Minibinder edits against a Pediococcus HK97 gp10 family phage protein

Target, HK97 gp10 family phage protein (possibly a single domain): MSNQRITLHGMKKLQKKLAKVAQKEEVKEIVKKRTAEMHSETQKLMLDLYKPKEEGGSSTGETRKSTVVVIEDDGLSGSVNIGTEYAPYLELGTRKMEARPALKPSYDKELPLFVSDLRKLVR

Starting binder: DDIFDEFKLALKKIAEDTDDKEILKRVKKIQKKIEKADKKIDKYTAKELFKAYLQIIIPMIEVMHMYEKQKGKPPPFFFFFN

Every structure and binding outcome here is a computational prediction, not a measurement.

Round 1. The starting binder is the first template, and its third helix takes three edits: L to F at position 49, F to I at position 50 and E to Q at position 68. L49 rests on target L14, K17 and L18; F50 spans target L18, V21, Q23, K24 and V27; E68 grazes target Y107. The predicted consequence for complex formation is a loss, so the template stays. No reliable pose emerges. Removing the broadly packed F50 ring is a plausible cause, though it is not tested alone.

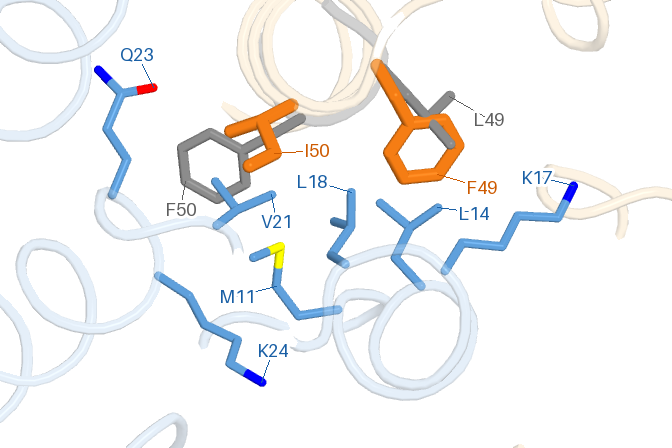
L to F at position 49 and F to I at position 50, overlaid on the earlier pose, with old side chains gray, new ones orange and target residues, including L14, L18 and K24, blue. Throughout, dashed lines are the polar contacts of just the one model drawn; some don't hold up in repeat predictions, and the text doesn't count them.

Round 2. The edits are D to E at position 2, F to Y at position 77 and F to K at position 78. D2 brushes target K13, loop residue F77 has no stable contact, and strand residue F78 lies against target R5. For binding, the set is predicted to be beneficial and becomes the template. E2 forms a backbone hydrogen bond with target K13. Y77 packs against target L103, K104 and Y107 and pairs backbones with target V80, while K78 meets target S79. The binder's tail probably gains by settling along the target's strand, although no single edit can be credited.

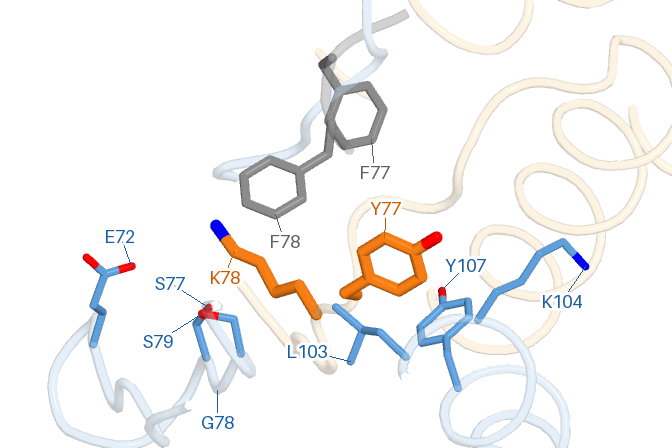
F to Y at position 77 and F to K at position 78 near target S79, L103, K104 and Y107, with the old binder overlaid on the new pose.

Round 3. The only edit is Y to F at position 53, in the third helix. Y53 sits against target G10, M11 and L14 and hydrogen-bonds to the M11 backbone. The change decreases predicted affinity and is dropped. F53 still touches M11 and L14 but loses G10 and the hydrogen bond. Since only a hydroxyl is removed, that group probably anchors the ring to the target's main chain.

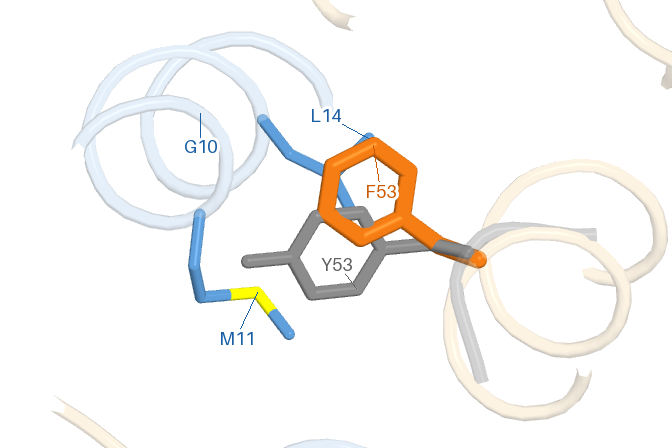
Y to F at position 53 beside target G10, M11 and L14.

Round 4. The edits are E to K at position 6, Y to L at position 53 and N to V at position 82. E6, in the first helix, touches target L8 and hydrogen-bonds to the side chain and backbone of target H9. Y53 holds target G10, M11 and L14, and terminal N82 touches target D73. Applied to this binder, the edits are predicted to be detrimental, and the template stays. K6 makes no lasting contact, L53 touches target L18 instead, and V82 meets target L76. The lost hydrogen bonds at positions 6 and 53 may both contribute.

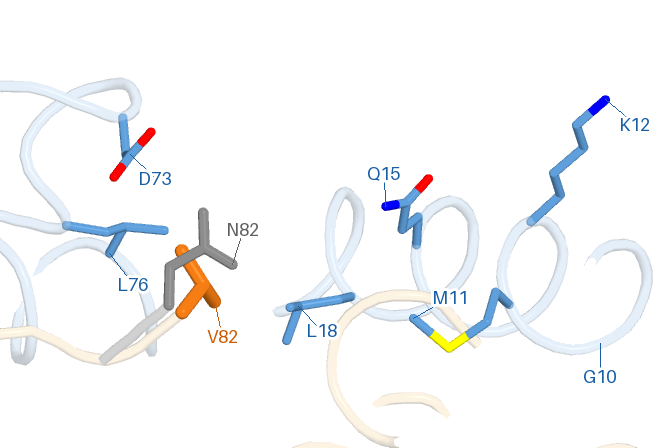
N to V at position 82 near target M11, D73 and L76.

Round 5. The edit is F to I at position 81, in the tail. F81 contacts target M11 and V27 and pairs backbones with target L76. The prediction is a probably better binder, which becomes the template. I81 keeps those interactions and adds packing against target L76 and L118, while binder F50 now reaches target M11. A compact, branched side chain seems to fit this hydrophobic pocket better than a flat ring.

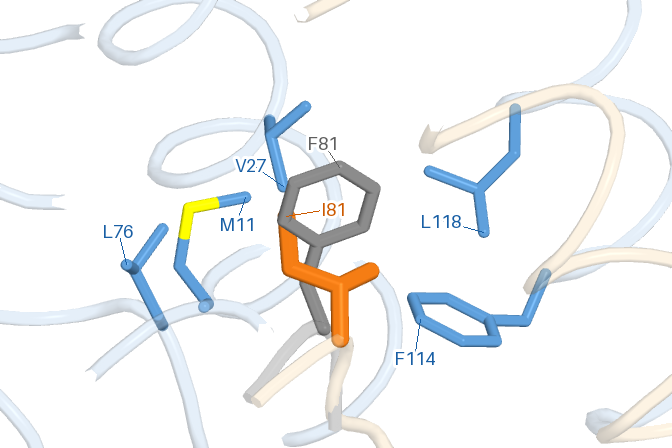
F to I at position 81 among target M11, V27, L76, F114 and L118.

Round 6. The edits are F to Y at position 50 and K to F at position 78. F50 covers the target patch that includes M11, L18 and V27, and K78 touches target S79. The computed binding call is a large loss, so neither is kept. The complex has no dependable pose. A hydroxyl may be hard to bury in this largely nonpolar patch, but restoring F78 could also undo part of round 2.

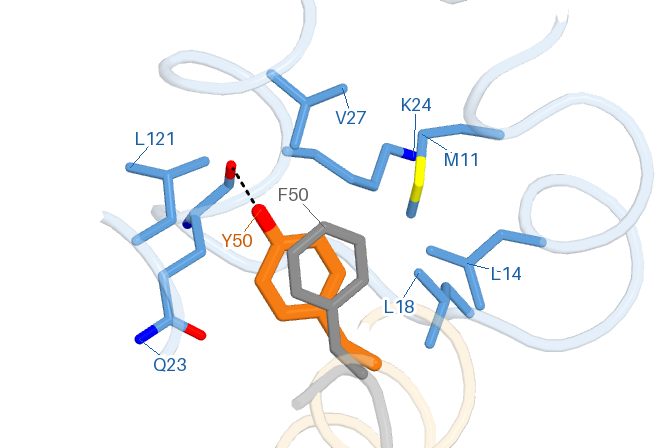
F to Y at position 50 near target M11, L18, K24 and V27.

Round 7. The edits are A to I at position 10, L to D at position 49 and P to A at position 75. A10, in the first helix, grazes target I6 and L8; L49 rests on target L14, K17 and L18; loop residue P75 meets target Y107. Complex formation is predicted to suffer greatly, and the template stays. The pose shifts, with I10 touching target I6 while D49 and A75 lose stable contact. A carboxylate facing two leucines is a likely liability, and removing proline may loosen the loop.

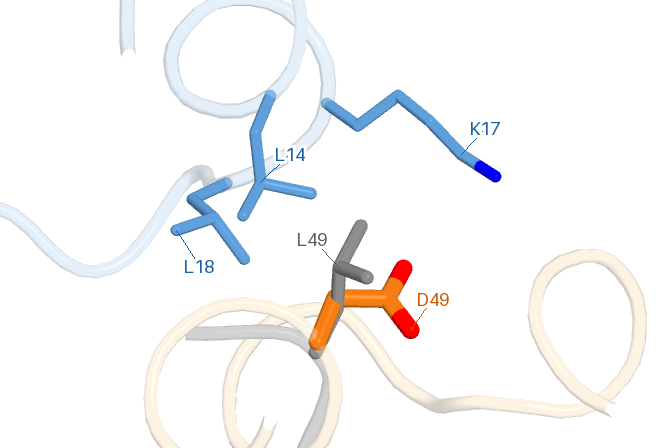
L to D at position 49 opposite target L14, K17 and L18.

Round 8. The edits are A to I at position 46 and Y to V at position 67, both in the third helix. A46 lightly touches target K17, L18 and V21, and Y67 brushes target I6. For binding, the pair is predicted to be strongly detrimental and is discarded. I46 packs against L18, V67 has no stable contact, and binder E6 loses its hydrogen bonds to target H9. Extra bulk at position 46 may displace the binder, and both new side chains are β-branched, which helices tend to disfavor.

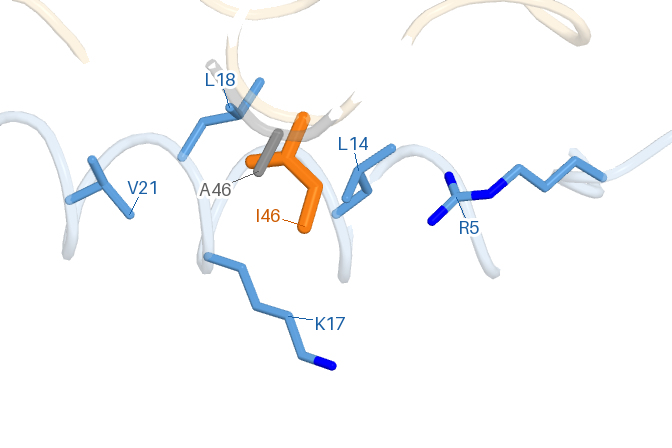
A to I at position 46 near target K17, L18 and V21.

Round 9. The edits are E to R at position 6, E to L at position 62 and P to A at position 75. E6 hydrogen-bonds to target H9, helix residue E62 touches target V115 and forms a salt bridge with target R119, and P75 meets target Y107. Together they lower predicted affinity, so the template stays. The pose shifts and R6 disengages, as K6 did. L62 keeps V115 but cannot form the salt bridge, while A75 retains Y107. The missing polar links probably account for some of the decline.

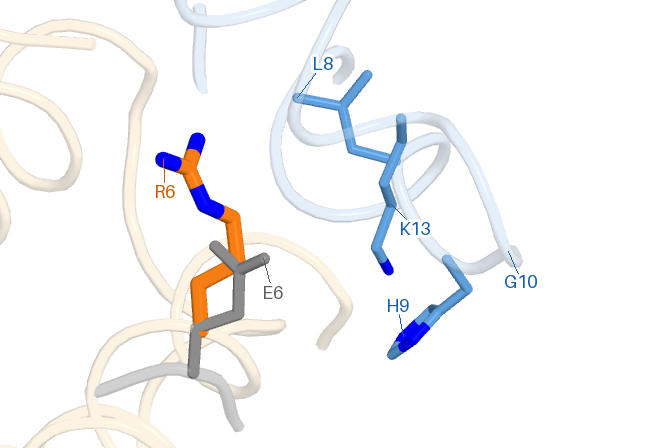
E to R at position 6 near target L8, H9 and K13.

Round 10. The edits are F to L at position 50 and I to L at position 58. F50 fills its patch around target L18 and V27, and I58, farther along the helix, contacts target L118 and R119. In this binder, the pair is predicted to be highly detrimental and is dropped. No trustworthy pose remains. Isoleucine, tyrosine and leucine at position 50 have each coincided with this result, suggesting a preference for phenylalanine, though other edits always accompany them.

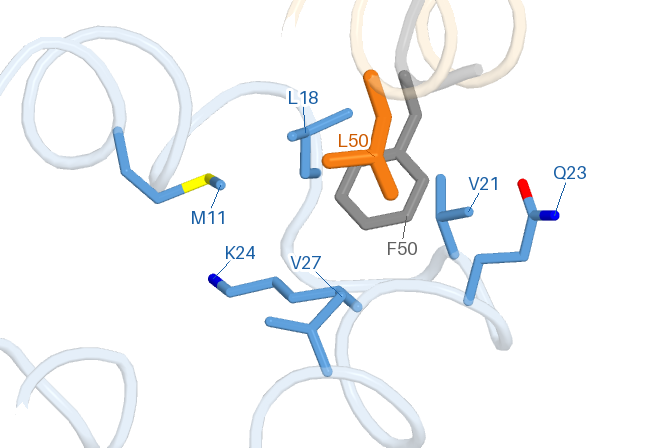
F to L at position 50 near target M11, L18, V21 and V27.

Round 11. The edit is A to K at position 10, where alanine only skims target I6 and L8. The prediction is a probably worse binder, and the template stays. K10 finds no stable partner, and binder F7 and I14 lose their packing against target L8 and I6, respectively. A long, charged side chain likely keeps the first helix from settling against this nonpolar stretch.

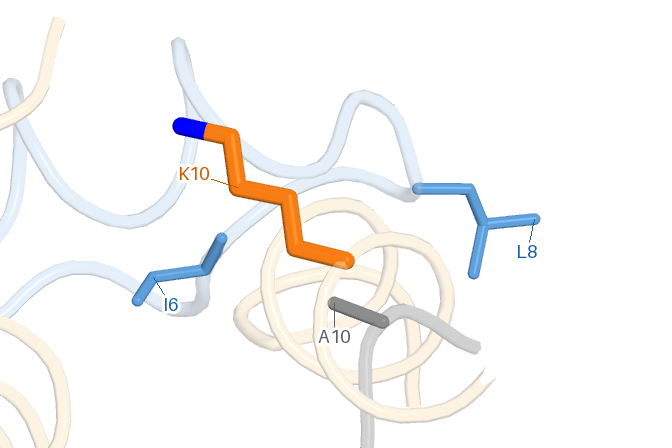
A to K at position 10 beside target I6 and L8.

Round 12. The edits are F to T at position 7 and N to H at position 82. F7 packs against target L8, while N82 hydrogen-bonds to target D73 and pairs backbones with target G10. The computed binding call is a loss, so neither is kept. T7 hardly reaches L8. H82 touches target L8 and D73 and pairs backbones with L8, but lacks the D73 hydrogen bond. Either thinner packing at position 7 or the rearranged terminus could be responsible.

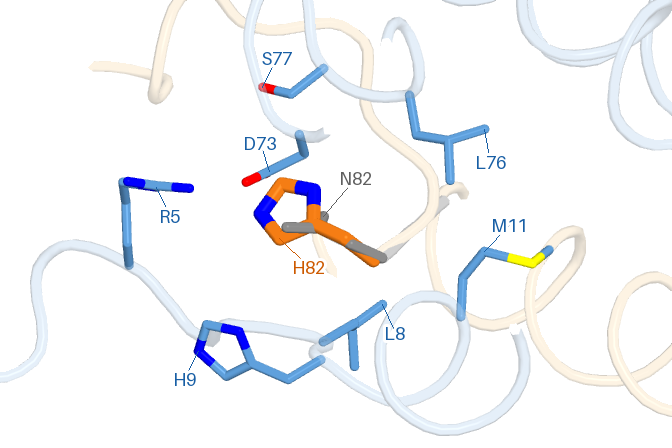
N to H at position 82 near target L8, D73 and L76.

Round 13. The edits are K to E at position 47 and F to E at position 80. Helix residue K47 brushes target V21 and Q23, and strand residue F80 lies against target S77. The predicted consequence for complex formation is a gain, and this becomes the template. E47 remains peripheral. E80 adds a hydrogen bond to S77, though it sits near the like charge of target D73, and binder I81 loses some packing. A polar partner may suit the serine better than a ring does, but the charge reversal at position 47 could also contribute.

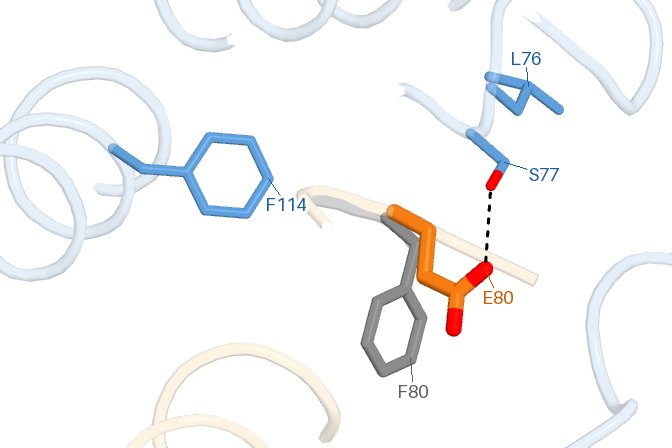
F to E at position 80 near target L76, S77 and F114.

Round 14. The edits are E to S at position 6 and P to E at position 74. E6 touches target L8 and hydrogen-bonds to target H9, and loop residue P74 makes a backbone hydrogen bond with target R5. For binding, the pair is predicted to be beneficial and enters the template. S6 keeps the bond to the H9 backbone. E74 preserves the R5 bond and adds a salt bridge to target R100. That charge pair is a plausible source of the gain, while serine appears sufficient to hold H9.

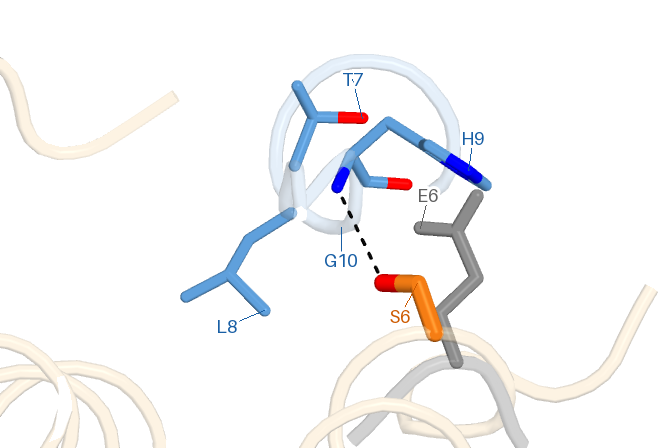
E to S at position 6 beside target L8, H9 and G10.

Round 15. The edits are I to M at position 57 and E to D at position 68, both in the third helix. I57 contacts target L8, and E68 grazes target R5. Predicted affinity is essentially unaltered, so the template stays. M57 still meets L8, suggesting that either hydrophobic side chain serves. D68 forms a salt bridge with R5, and the contacts do not explain why no net gain follows.

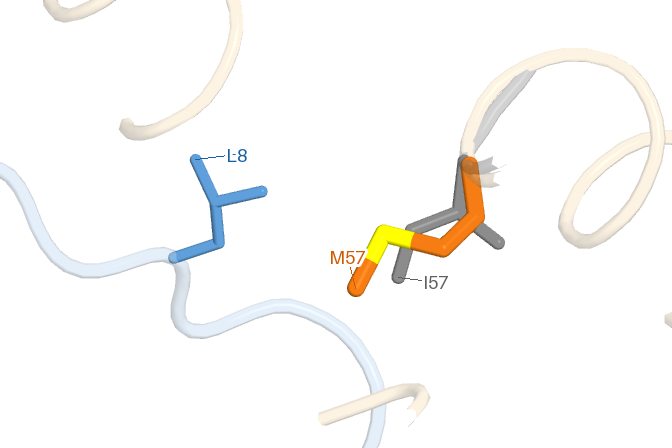
I to M at position 57 beside target L8.

Round 16. The edits are E to Q at position 47 and I to K at position 81. E47 skims target V21, while I81 packs against target V27 and L76 and pairs backbones with L76. Applied together, they are predicted to be severely detrimental and are discarded. The binder has no reliable placement. Lysine is the likelier cause, since it would bring a charge into the hydrophobic pocket, though the pair is not separated.

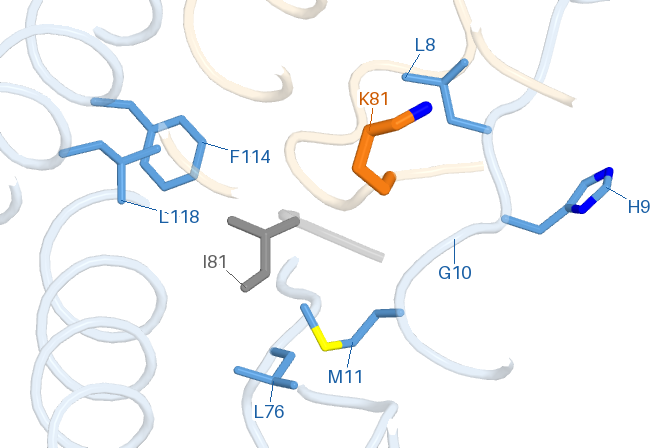
I to K at position 81, overlaid on the earlier pose near target M11, L76, F114 and L118.

Round 17. The edits are D to S at position 1 and F to L at position 79. D1 brushes target K13. Strand residue F79 nests among target R34, T35, M38, Y107, E110, L111 and F114 and pairs backbones with target G78. The prediction is a probably neutral change, and the template stays. S1 has no stable contact. L79 loses T35 and E110 but keeps the other contacts and the pairing, so this pocket appears to accept a sizeable nonaromatic hydrophobe.

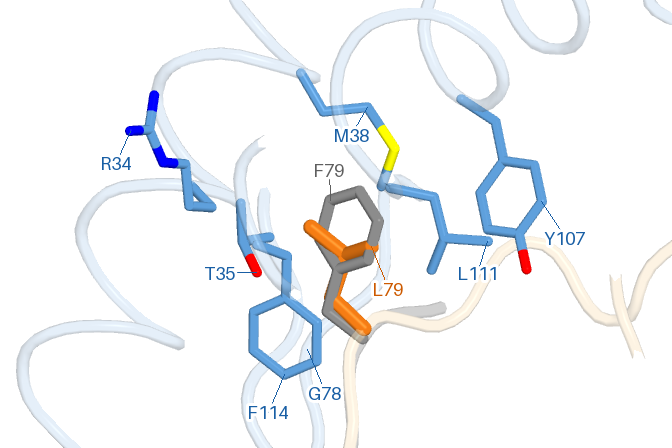
F to L at position 79 among target R34, M38, Y107, L111 and F114.

Round 18. The edits are Y to L at position 53 and E to I at position 80. Y53 lies against target G10, M11 and L14, bonding to the M11 backbone, and E80 hydrogen-bonds to target S77. The computed binding call is a large loss, so neither is kept. L53 retains only L14, I80 disengages, and binder S6 lets go of target H9. Losing both polar anchors probably matters, consistent with the cost of removing the Y53 hydroxyl alone.

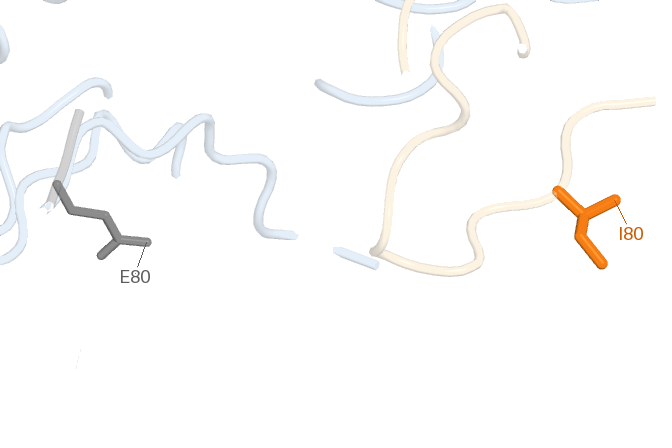
E to I at position 80, with the old binder overlaid on the new pose and no target residue close enough to draw.

Round 19. The edits are D to Q at position 1, E to L at position 2 and E to K at position 68. D1 grazes target K13, E2 makes a backbone hydrogen bond with it, and E68 skims target R5. Complex formation is predicted to suffer, and the template stays. None of the new residues holds a contact, and binder E74 loses its salt bridge to target R100. Removing acidic groups near these basic target residues probably weakens electrostatic attraction.

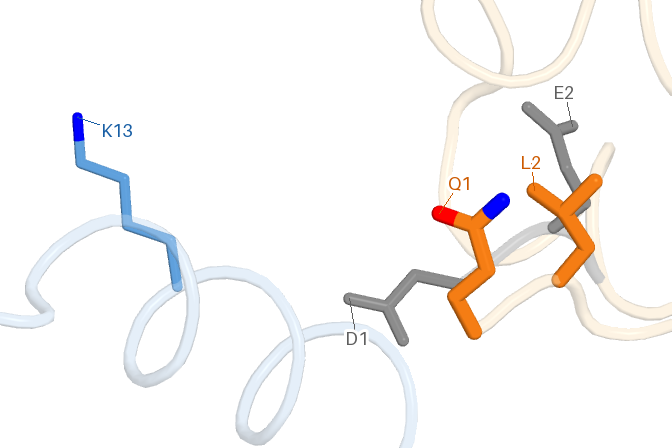
D to Q at position 1 and E to L at position 2 near target K13.

The best design is the template from round 14, which carries the edits of rounds 2, 5, 13 and 14. It has a confidently modelled interface and is predicted to bind far better than the starting binder.

Final binder: DEIFDSFKLALKKIAEDTDDKEILKRVKKIQKKIEKADKKIDKYTAEELFKAYLQIIIPMIEVMHMYEKQKGKEPPYKFEIN

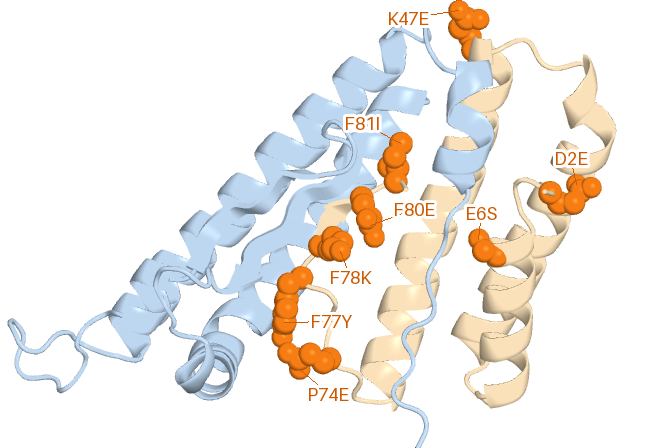
The final complex, with the target pale blue, the binder pale orange and side chains that differ from the start as orange spheres.

The predictions favor a binder that lays a hydrophobic helix across this target and runs its tail along the target's S77 to V80 strand. On the binder's helix, they favor L49 and F50 at the patch around target L18, and tyrosine at position 53 to bond with the target M11 backbone. Nonpolar residues at positions 54, 57, 58 and 61 extend the packing, and E62 pairs with target R119.

In the binder's tail, the favored pattern is an acid at position 74 for target R100, Y77 against target L103 and Y107, phenylalanine or leucine at position 79, glutamate at position 80 for target S77, and isoleucine at position 81. Near the binder's N terminus, serine or glutamate at position 6 holds target H9, while F7 and a small A10 suit target L8 and I6.

The predictions argue most directly against removing the binder's Y53 hydroxyl or placing lysine at position 10. On evidence from combined edits, they also disfavor replacing F50, putting charges at positions 49 or 81, adding bulk at position 46, and using basic residues at position 6.